Sequence changes in a minibinder against an actinomycete flavin reductase

Target, flavin reductase from Actinomycetes: MSVVTHVSDPRVVRATFAQVPSGVAALAATVDGIDHVLVASTFTVGVSLDPPLVMFAVQRTSSTWPRLRMADRIGISVLGTDQGELCRRLAGPDRAARLHGVPLERALDDAIFVRGASVWMGCRVHAEHPAGDHDVVVLEVVTLESDDDVDPLVFHGSRFRALD

Starting binder: GLAERFEEILDKKIEVWNSGISIEEFEDQMEELNEELEEVLEEAEEAGDKEALQEMKEALKDYLDLFDNFLAMDMVPASVWYLLHQQ

All structures here are computed, and the effects on binding are estimates that no experiment has checked.

1. Leu71Glu, in binder helix 4, is predicted to strengthen binding and becomes the baseline. Leucine rests against target Phe155, whereas glutamate only grazes that ring, Ser41 and His134. Binder Ile23 gains contact with target Gly84, but these small differences do not clearly explain the improvement.

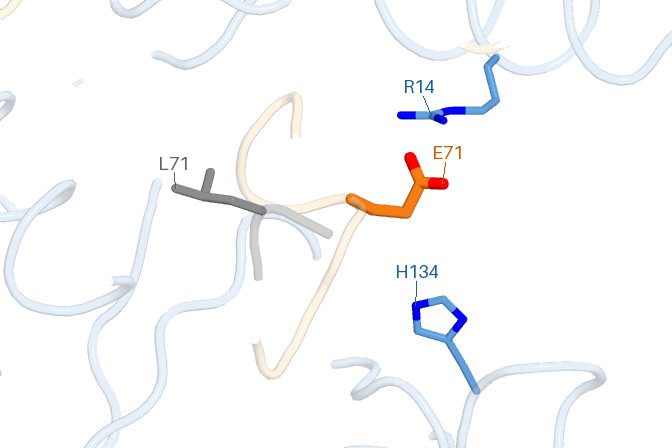
Leu71Glu near target Arg14 and His134, with the old binder laid onto the new pose; in the close-ups, old side chains are gray, new ones orange and target residues blue. These views use one predicted model apiece and draw its polar contacts as dashes; the text counts only contacts that most of the models share.

2. Leu66Phe, in helix 3, is predicted to weaken binding greatly and is dropped. Leucine lies against target Pro93 while its backbone hydrogen-bonds to target Arg95 and Arg98. The mutant cannot be placed reliably on the target, so its contacts are unknown. A rigid aromatic ring may be too bulky here.

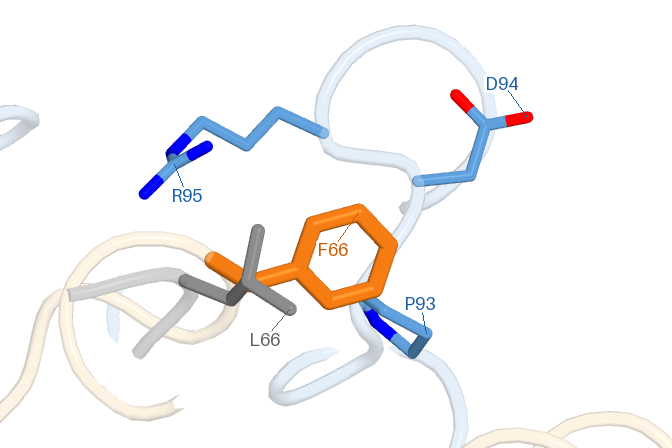
Leu66Phe with target Pro93, Asp94 and Arg95.

3. With Pro77Lys, predicted binding is about the same, and the baseline stands. This loop proline only brushes target Arg14, and lysine finds no lasting partner, so little is lost or gained.

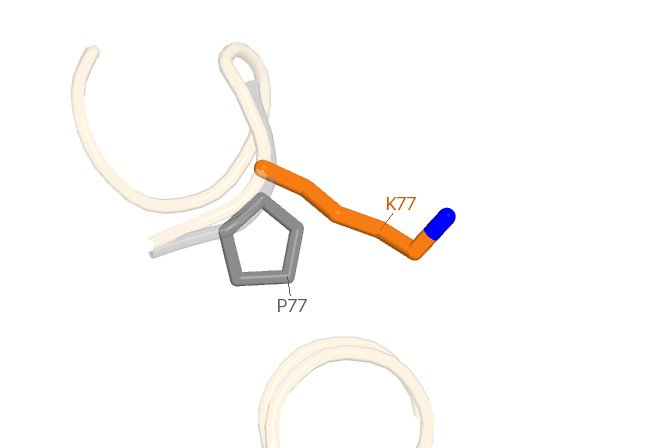
Pro77Lys, with no target residue near enough to draw.

4. Asn18Pro is predicted to weaken binding and is not kept. The helix 1 asparagine makes only glancing contact with target Pro93 and Asp94, and proline has no persistent contact. Elsewhere, binder Trp17 and Asn69 gain hydrogen bonds, but Leu66 loses its backbone bond to target Arg95. Proline lacks the amide hydrogen that a helix uses, so the cost may come from distorting helix 1.

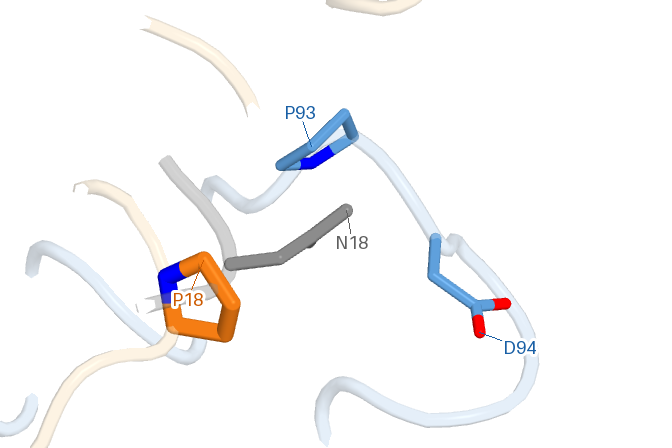
Asn18Pro beside target Pro93 and Asp94.

5. Leu66Gln has little predicted effect, and leucine stays. Glutamine preserves the contact with target Pro93 and the backbone hydrogen bond to target Arg98. The bond to target Arg95 is lost, but the backbone of binder Phe67 makes one instead. Alongside mutant 2, this suggests that size and shape matter more than hydrophobicity at position 66.

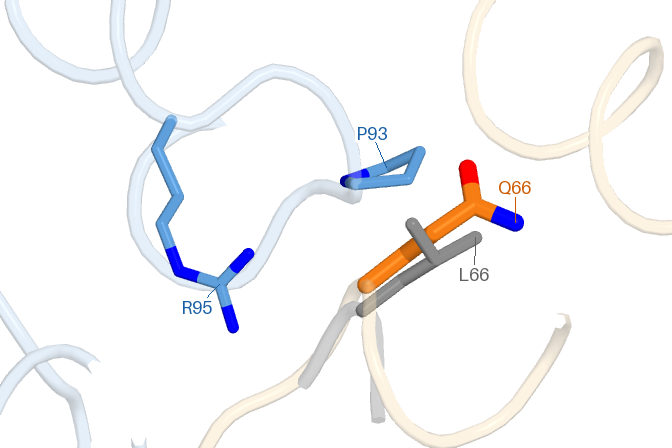
Leu66Gln with target Pro93 and Arg95.

6. Phe26Glu/Asp74Val is predicted to weaken binding sharply and is discarded. In helix 2, glutamate retains the contact that phenylalanine makes with target Arg88 and adds a salt bridge to it. In helix 4, valine exchanges the aspartate's salt bridge with target Arg14 for contact with target Phe155. Binder Ile21 also loses its backbone hydrogen bond to Arg88. The new ion pair evidently does not compensate, though the cost cannot be assigned to either change.

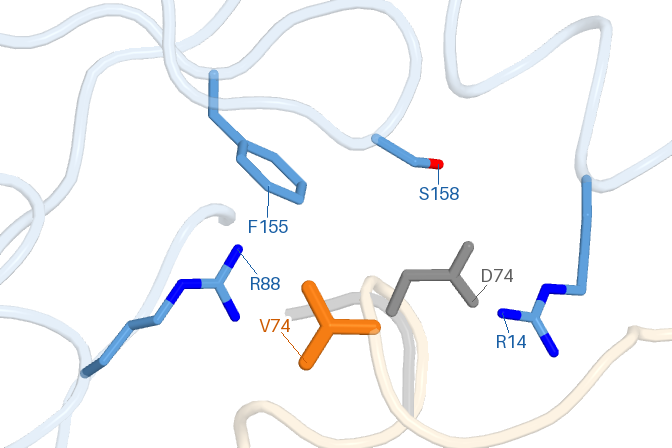
Asp74Val among target Arg14, Arg88, Phe155 and Ser158.

7. Weaker binding is predicted for Ile23Phe/Ala72Tyr, so neither change is retained. In helix 2, phenylalanine keeps contact with target Phe160 and lies against Glu85 and Arg88, but gives up the isoleucine's contact with Gly84 and backbone bond to Glu85. In helix 4, alanine sits against target Val39 and Ala40, while tyrosine meets Phe155 instead. Binder Glu27 loses its links to target Arg159 and Phe160. One or both larger side chains may disturb the fit.

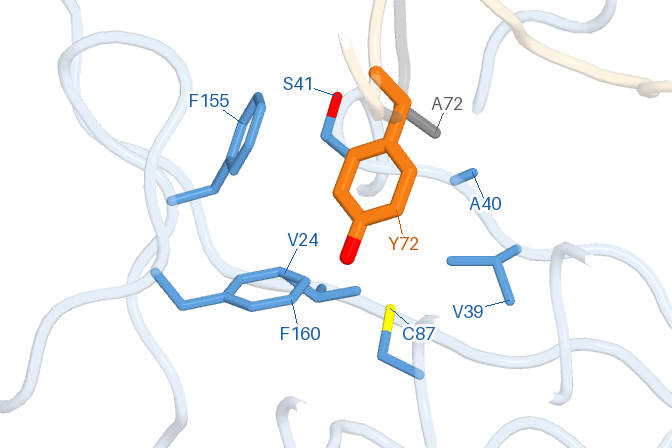
Ala72Tyr with target Val39, Ala40, Phe155 and Phe160 among its surroundings.

8. Glu27Phe/Ala78Pro is predicted to strengthen binding, and both changes enter the baseline. The helix 2 glutamate forms a salt bridge with target Arg159 and a hydrogen bond to the backbone of target Phe160; phenylalanine replaces these with close contact against both residues. In helix 5, proline keeps the alanine's contacts with target Arg11 and Arg14 and adds Pro10. Binder Ile23 also gains contact with target Glu85 and Arg88. Broader nonpolar contact plausibly outweighs the lost polar bonds, but neither change is tested alone.

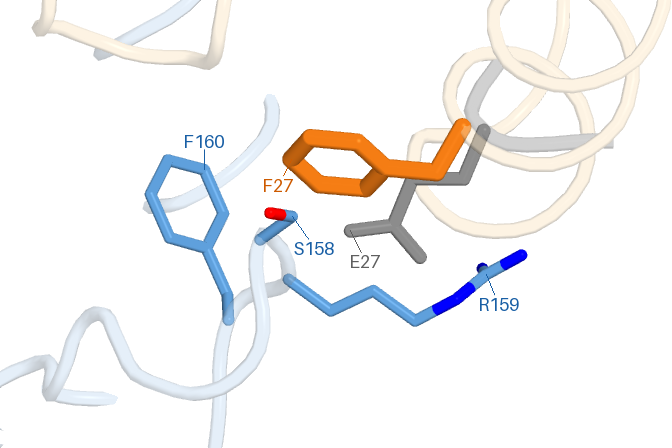
Glu27Phe next to target Ser158, Arg159 and Phe160.

9. Asp28Asn leaves predicted binding essentially unchanged and is not adopted. This helix 2 position trades a salt bridge with target Arg159 for a neutral hydrogen bond to the same residue, which suggests that the charge is dispensable.

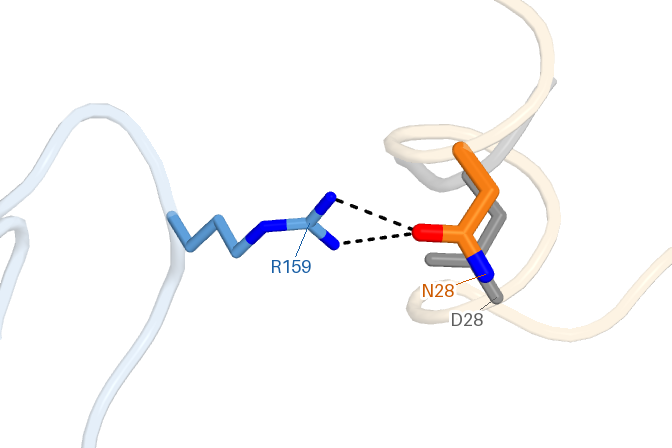
Asp28Asn with target Arg159.

10. Met73Pro/Asp74Tyr, in helix 4, is predicted to weaken binding, and the baseline is retained. Methionine lies against target Cys87, Arg88 and Phe160, whereas proline leaves that patch and only skims Arg14. Tyrosine contacts target Phe155 but forfeits the aspartate's salt bridge to Arg14 and hydrogen bond to Ser158. Backbone bonds from binder Phe67 and Asp68 to target Gln59 also disappear. Either change could contribute.

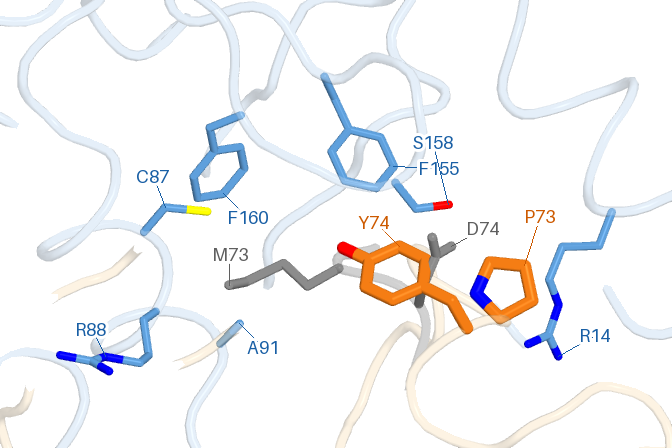
Met73Pro/Asp74Tyr with target Arg14, Cys87, Arg88, Phe155, Ser158 and Phe160.

11. For Trp17Arg/Asp68His, the predicted weakening is severe, and the mutant is set aside. The helix 1 tryptophan covers target Arg88, Ala91, Gly92 and Pro93. The aspartate, in the loop after helix 3, forms salt bridges with target Arg95 and Arg98 and hydrogen bonds with Ser62 and Thr64. No dependable complex emerges for the mutant. Removing an acid and adding a base probably suits this arginine-rich surface poorly, although the two effects cannot be separated.

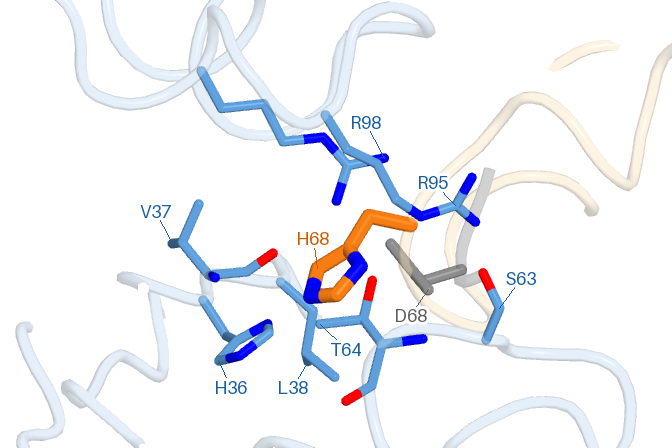
Asp68His near target Leu38, Thr64, Arg95 and Arg98, with the mutant laid onto the earlier design's pose.

12. Trp81Gly makes no appreciable difference to predicted binding and is not carried forward. The helix 5 tryptophan touches target Asp133, and glycine has no stable contact. Despite its size, this ring appears to add little to the interface.

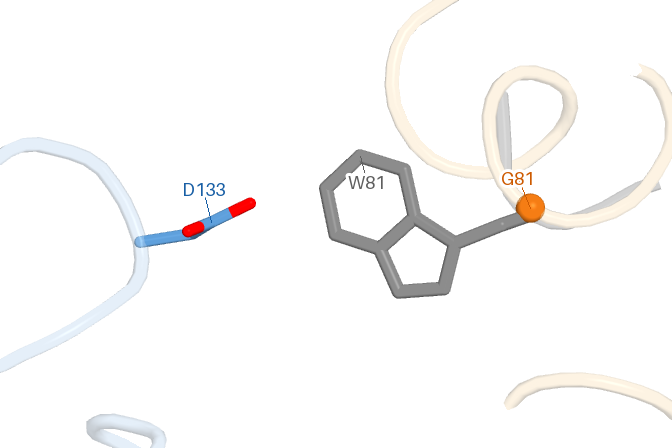
Trp81Gly with target Asp133.

13. Phe67Met is predicted to weaken binding greatly, so phenylalanine remains. This loop residue lies across target Gly92 and Pro93, with its backbone hydrogen-bonded to target Gln59 and Arg95. Methionine keeps only the Pro93 contact, and neighboring binder Leu66 and Asp68 lose backbone bonds to target Arg98 and Gln59, respectively. The flat ring may hold the binder loop in place in a way that a flexible chain cannot.

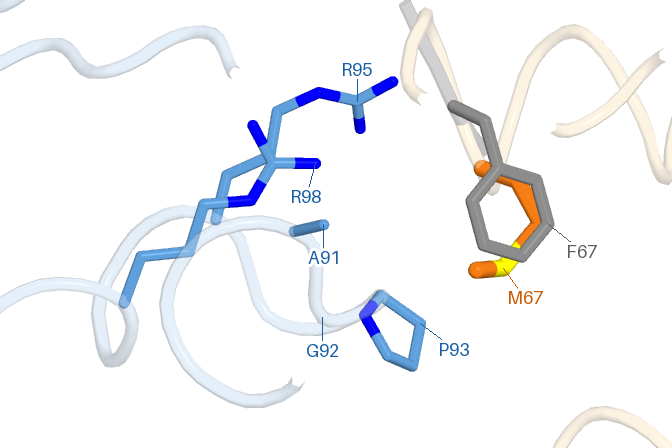
Phe67Met with target Ala91, Gly92, Pro93, Arg95 and Arg98.

14. Much weaker binding is predicted for Phe27Leu/Leu66Ala, which is dropped. Leucine at 27 still meets target Arg159 but no longer reaches Phe160. Alanine at 66 retains the contact with target Pro93 and the backbone bond to Arg98, but not the bond to Arg95. Binder Phe67 also loses its backbone bonds to target Gln59 and Arg95. The smaller side chains may loosen the interface, though their separate shares are unknown.

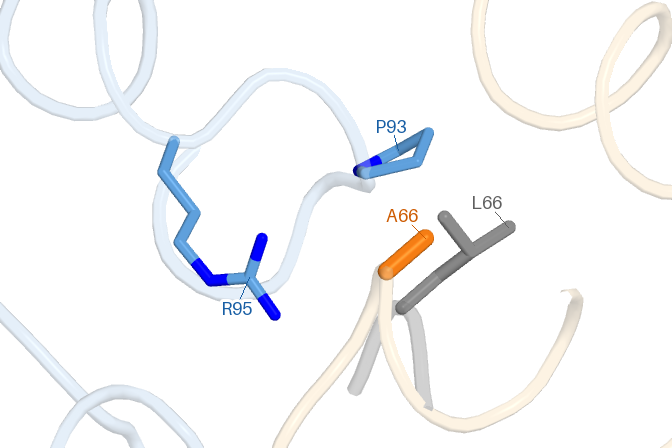
Leu66Ala beside target Pro93 and Arg95.

15. Asp68His/Glu71Asp is predicted to weaken binding substantially and is not kept. Histidine merely rests against target Arg95, without the aspartate's salt bridges to Arg95 and Arg98 or its hydrogen bonds to Gln59, Ser62 and Thr64. At 71, aspartate touches target Gln59 and hydrogen-bonds to His134, where glutamate makes only faint contacts. Loss of the Asp68 network is the likelier cause, consistent with mutant 11, but Asp68His is never examined alone.

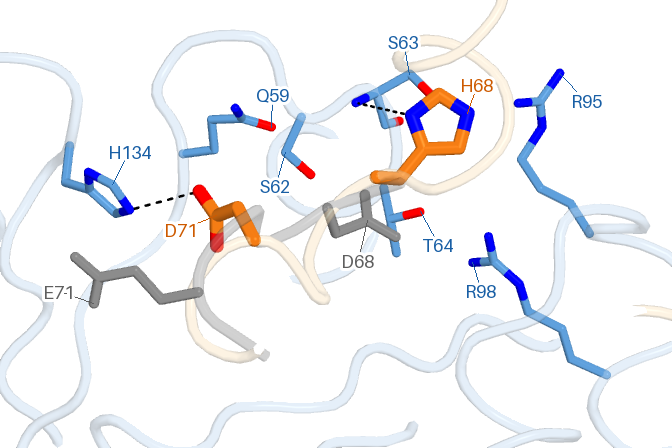
Asp68His/Glu71Asp with target Gln59, Ser62, Thr64, Arg95, Arg98 and His134.

16. Glu71Leu, which restores the starting residue, is predicted to strengthen binding and becomes the baseline. Glutamate only grazes target Arg14, Ser41, Thr42 and Phe155. Leucine now settles against target Arg88, Ala91 and Phe160, a different site from its original one at Phe155. Binder Asn69 gains contacts with target Val39 and Ala91, while Asp68 loses hydrogen bonds to Gln59 and Ser62. The contrast with mutant 1 suggests that leucine's value depends on how this segment sits, perhaps influenced by the Phe27 and Pro78 acquired since.

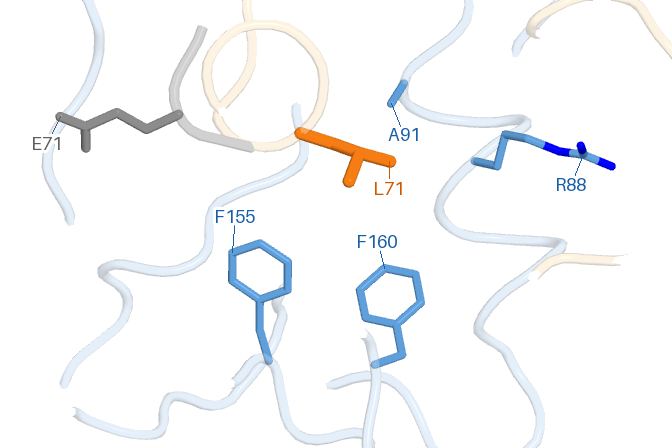
Glu71Leu with target Arg88, Ala91, Phe155 and Phe160, with the old binder laid onto the new pose.

17. Asp74Tyr alone is predicted to weaken binding, and aspartate stays. In this baseline it contacts target Phe155 and hydrogen-bonds to Ser158. Tyrosine keeps Phe155 and gains contact and a backbone bond with target Arg14, but loses Ser158. Binder Leu71 also leaves target Ala91. Together with mutants 6 and 10, this suggests that the position suits a small, acidic hydrogen-bond acceptor.

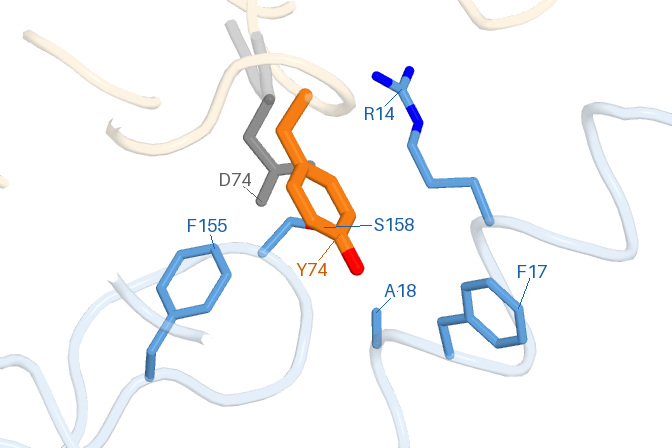
Asp74Tyr near target Arg14, Phe155 and Ser158.

18. With Pro78Arg, binding is predicted to weaken, and proline is retained. Arginine keeps the contacts with target Pro10 and Arg14 but loses Arg11, and binder Asn69 loses its contacts with target Val39 and Ala91. A new salt bridge between binder Glu42 and target Arg11 does not offset this. A long, positive side chain probably fits poorly beside these target arginines.

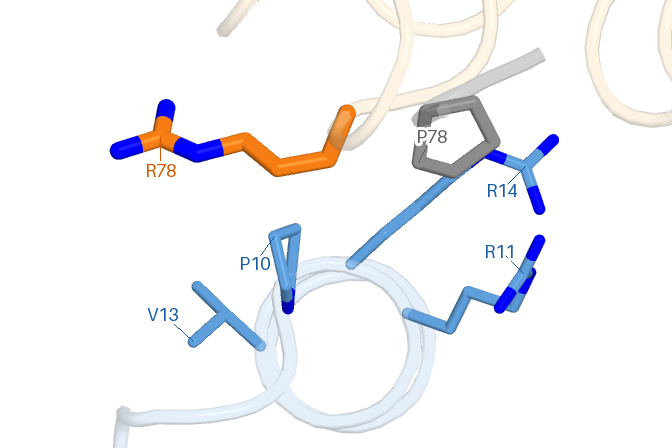
Pro78Arg with target Pro10, Arg11, Val13 and Arg14.

The best design overall is mutant 16, which differs from the start only by Glu27Phe/Ala78Pro. Its interface is modeled with confidence, and its predicted binding is far stronger than that of the starting binder.

Final binder: GLAERFEEILDKKIEVWNSGISIEEFFDQMEELNEELEEVLEEAEEAGDKEALQEMKEALKDYLDLFDNFLAMDMVPPSVWYLLHQQ

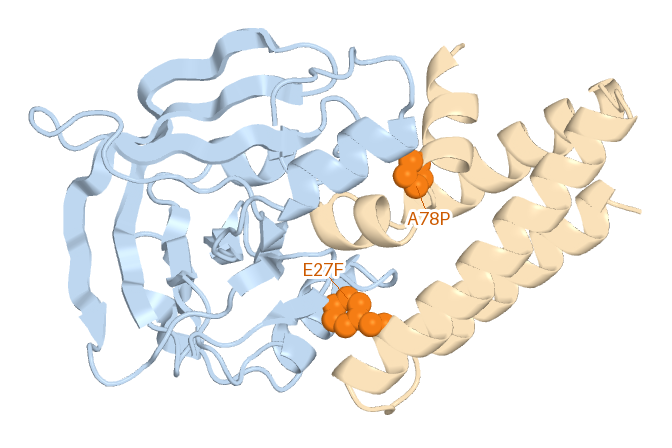
The final complex, with the target pale blue, the binder pale orange and the side chains that differ from the start as orange spheres.

The predictions favor an interface built around binder residues 66 to 74. Phe67 supplies an aromatic ring against target Gly92 and Pro93, and Asp68 an acid for target Arg95 and Arg98. Position 66 accepts the medium-sized leucine or glutamine. Phe70, which is never varied, fills a largely nonpolar site including target Val24, Val39, Cys87 and Phe155. Leucine is preferred at 71 when it can reach target Ala91 and Phe160, and aspartate at 74 beside target Ser158.

Around this center, binder Trp17, Ile23 and Phe26 surround target Arg88, although each is changed only in double mutants. The favored pair of Phe27 and Pro78 puts an aromatic ring against target Arg159 and Phe160 and a compact, neutral residue against target Pro10, Arg11 and Arg14. Binder positions 28, 77 and 81 tolerate the changes tried.

The predictions argue against aromatic bulk at 66 or 74, methionine at 67, proline at 18, arginine at 78 and, from double mutants only, loss of the acid at 68. On this arginine-rich target, an added salt bridge does not guarantee stronger predicted binding, and preserving close fit and the hydrogen bonds around the central loop appears to matter more.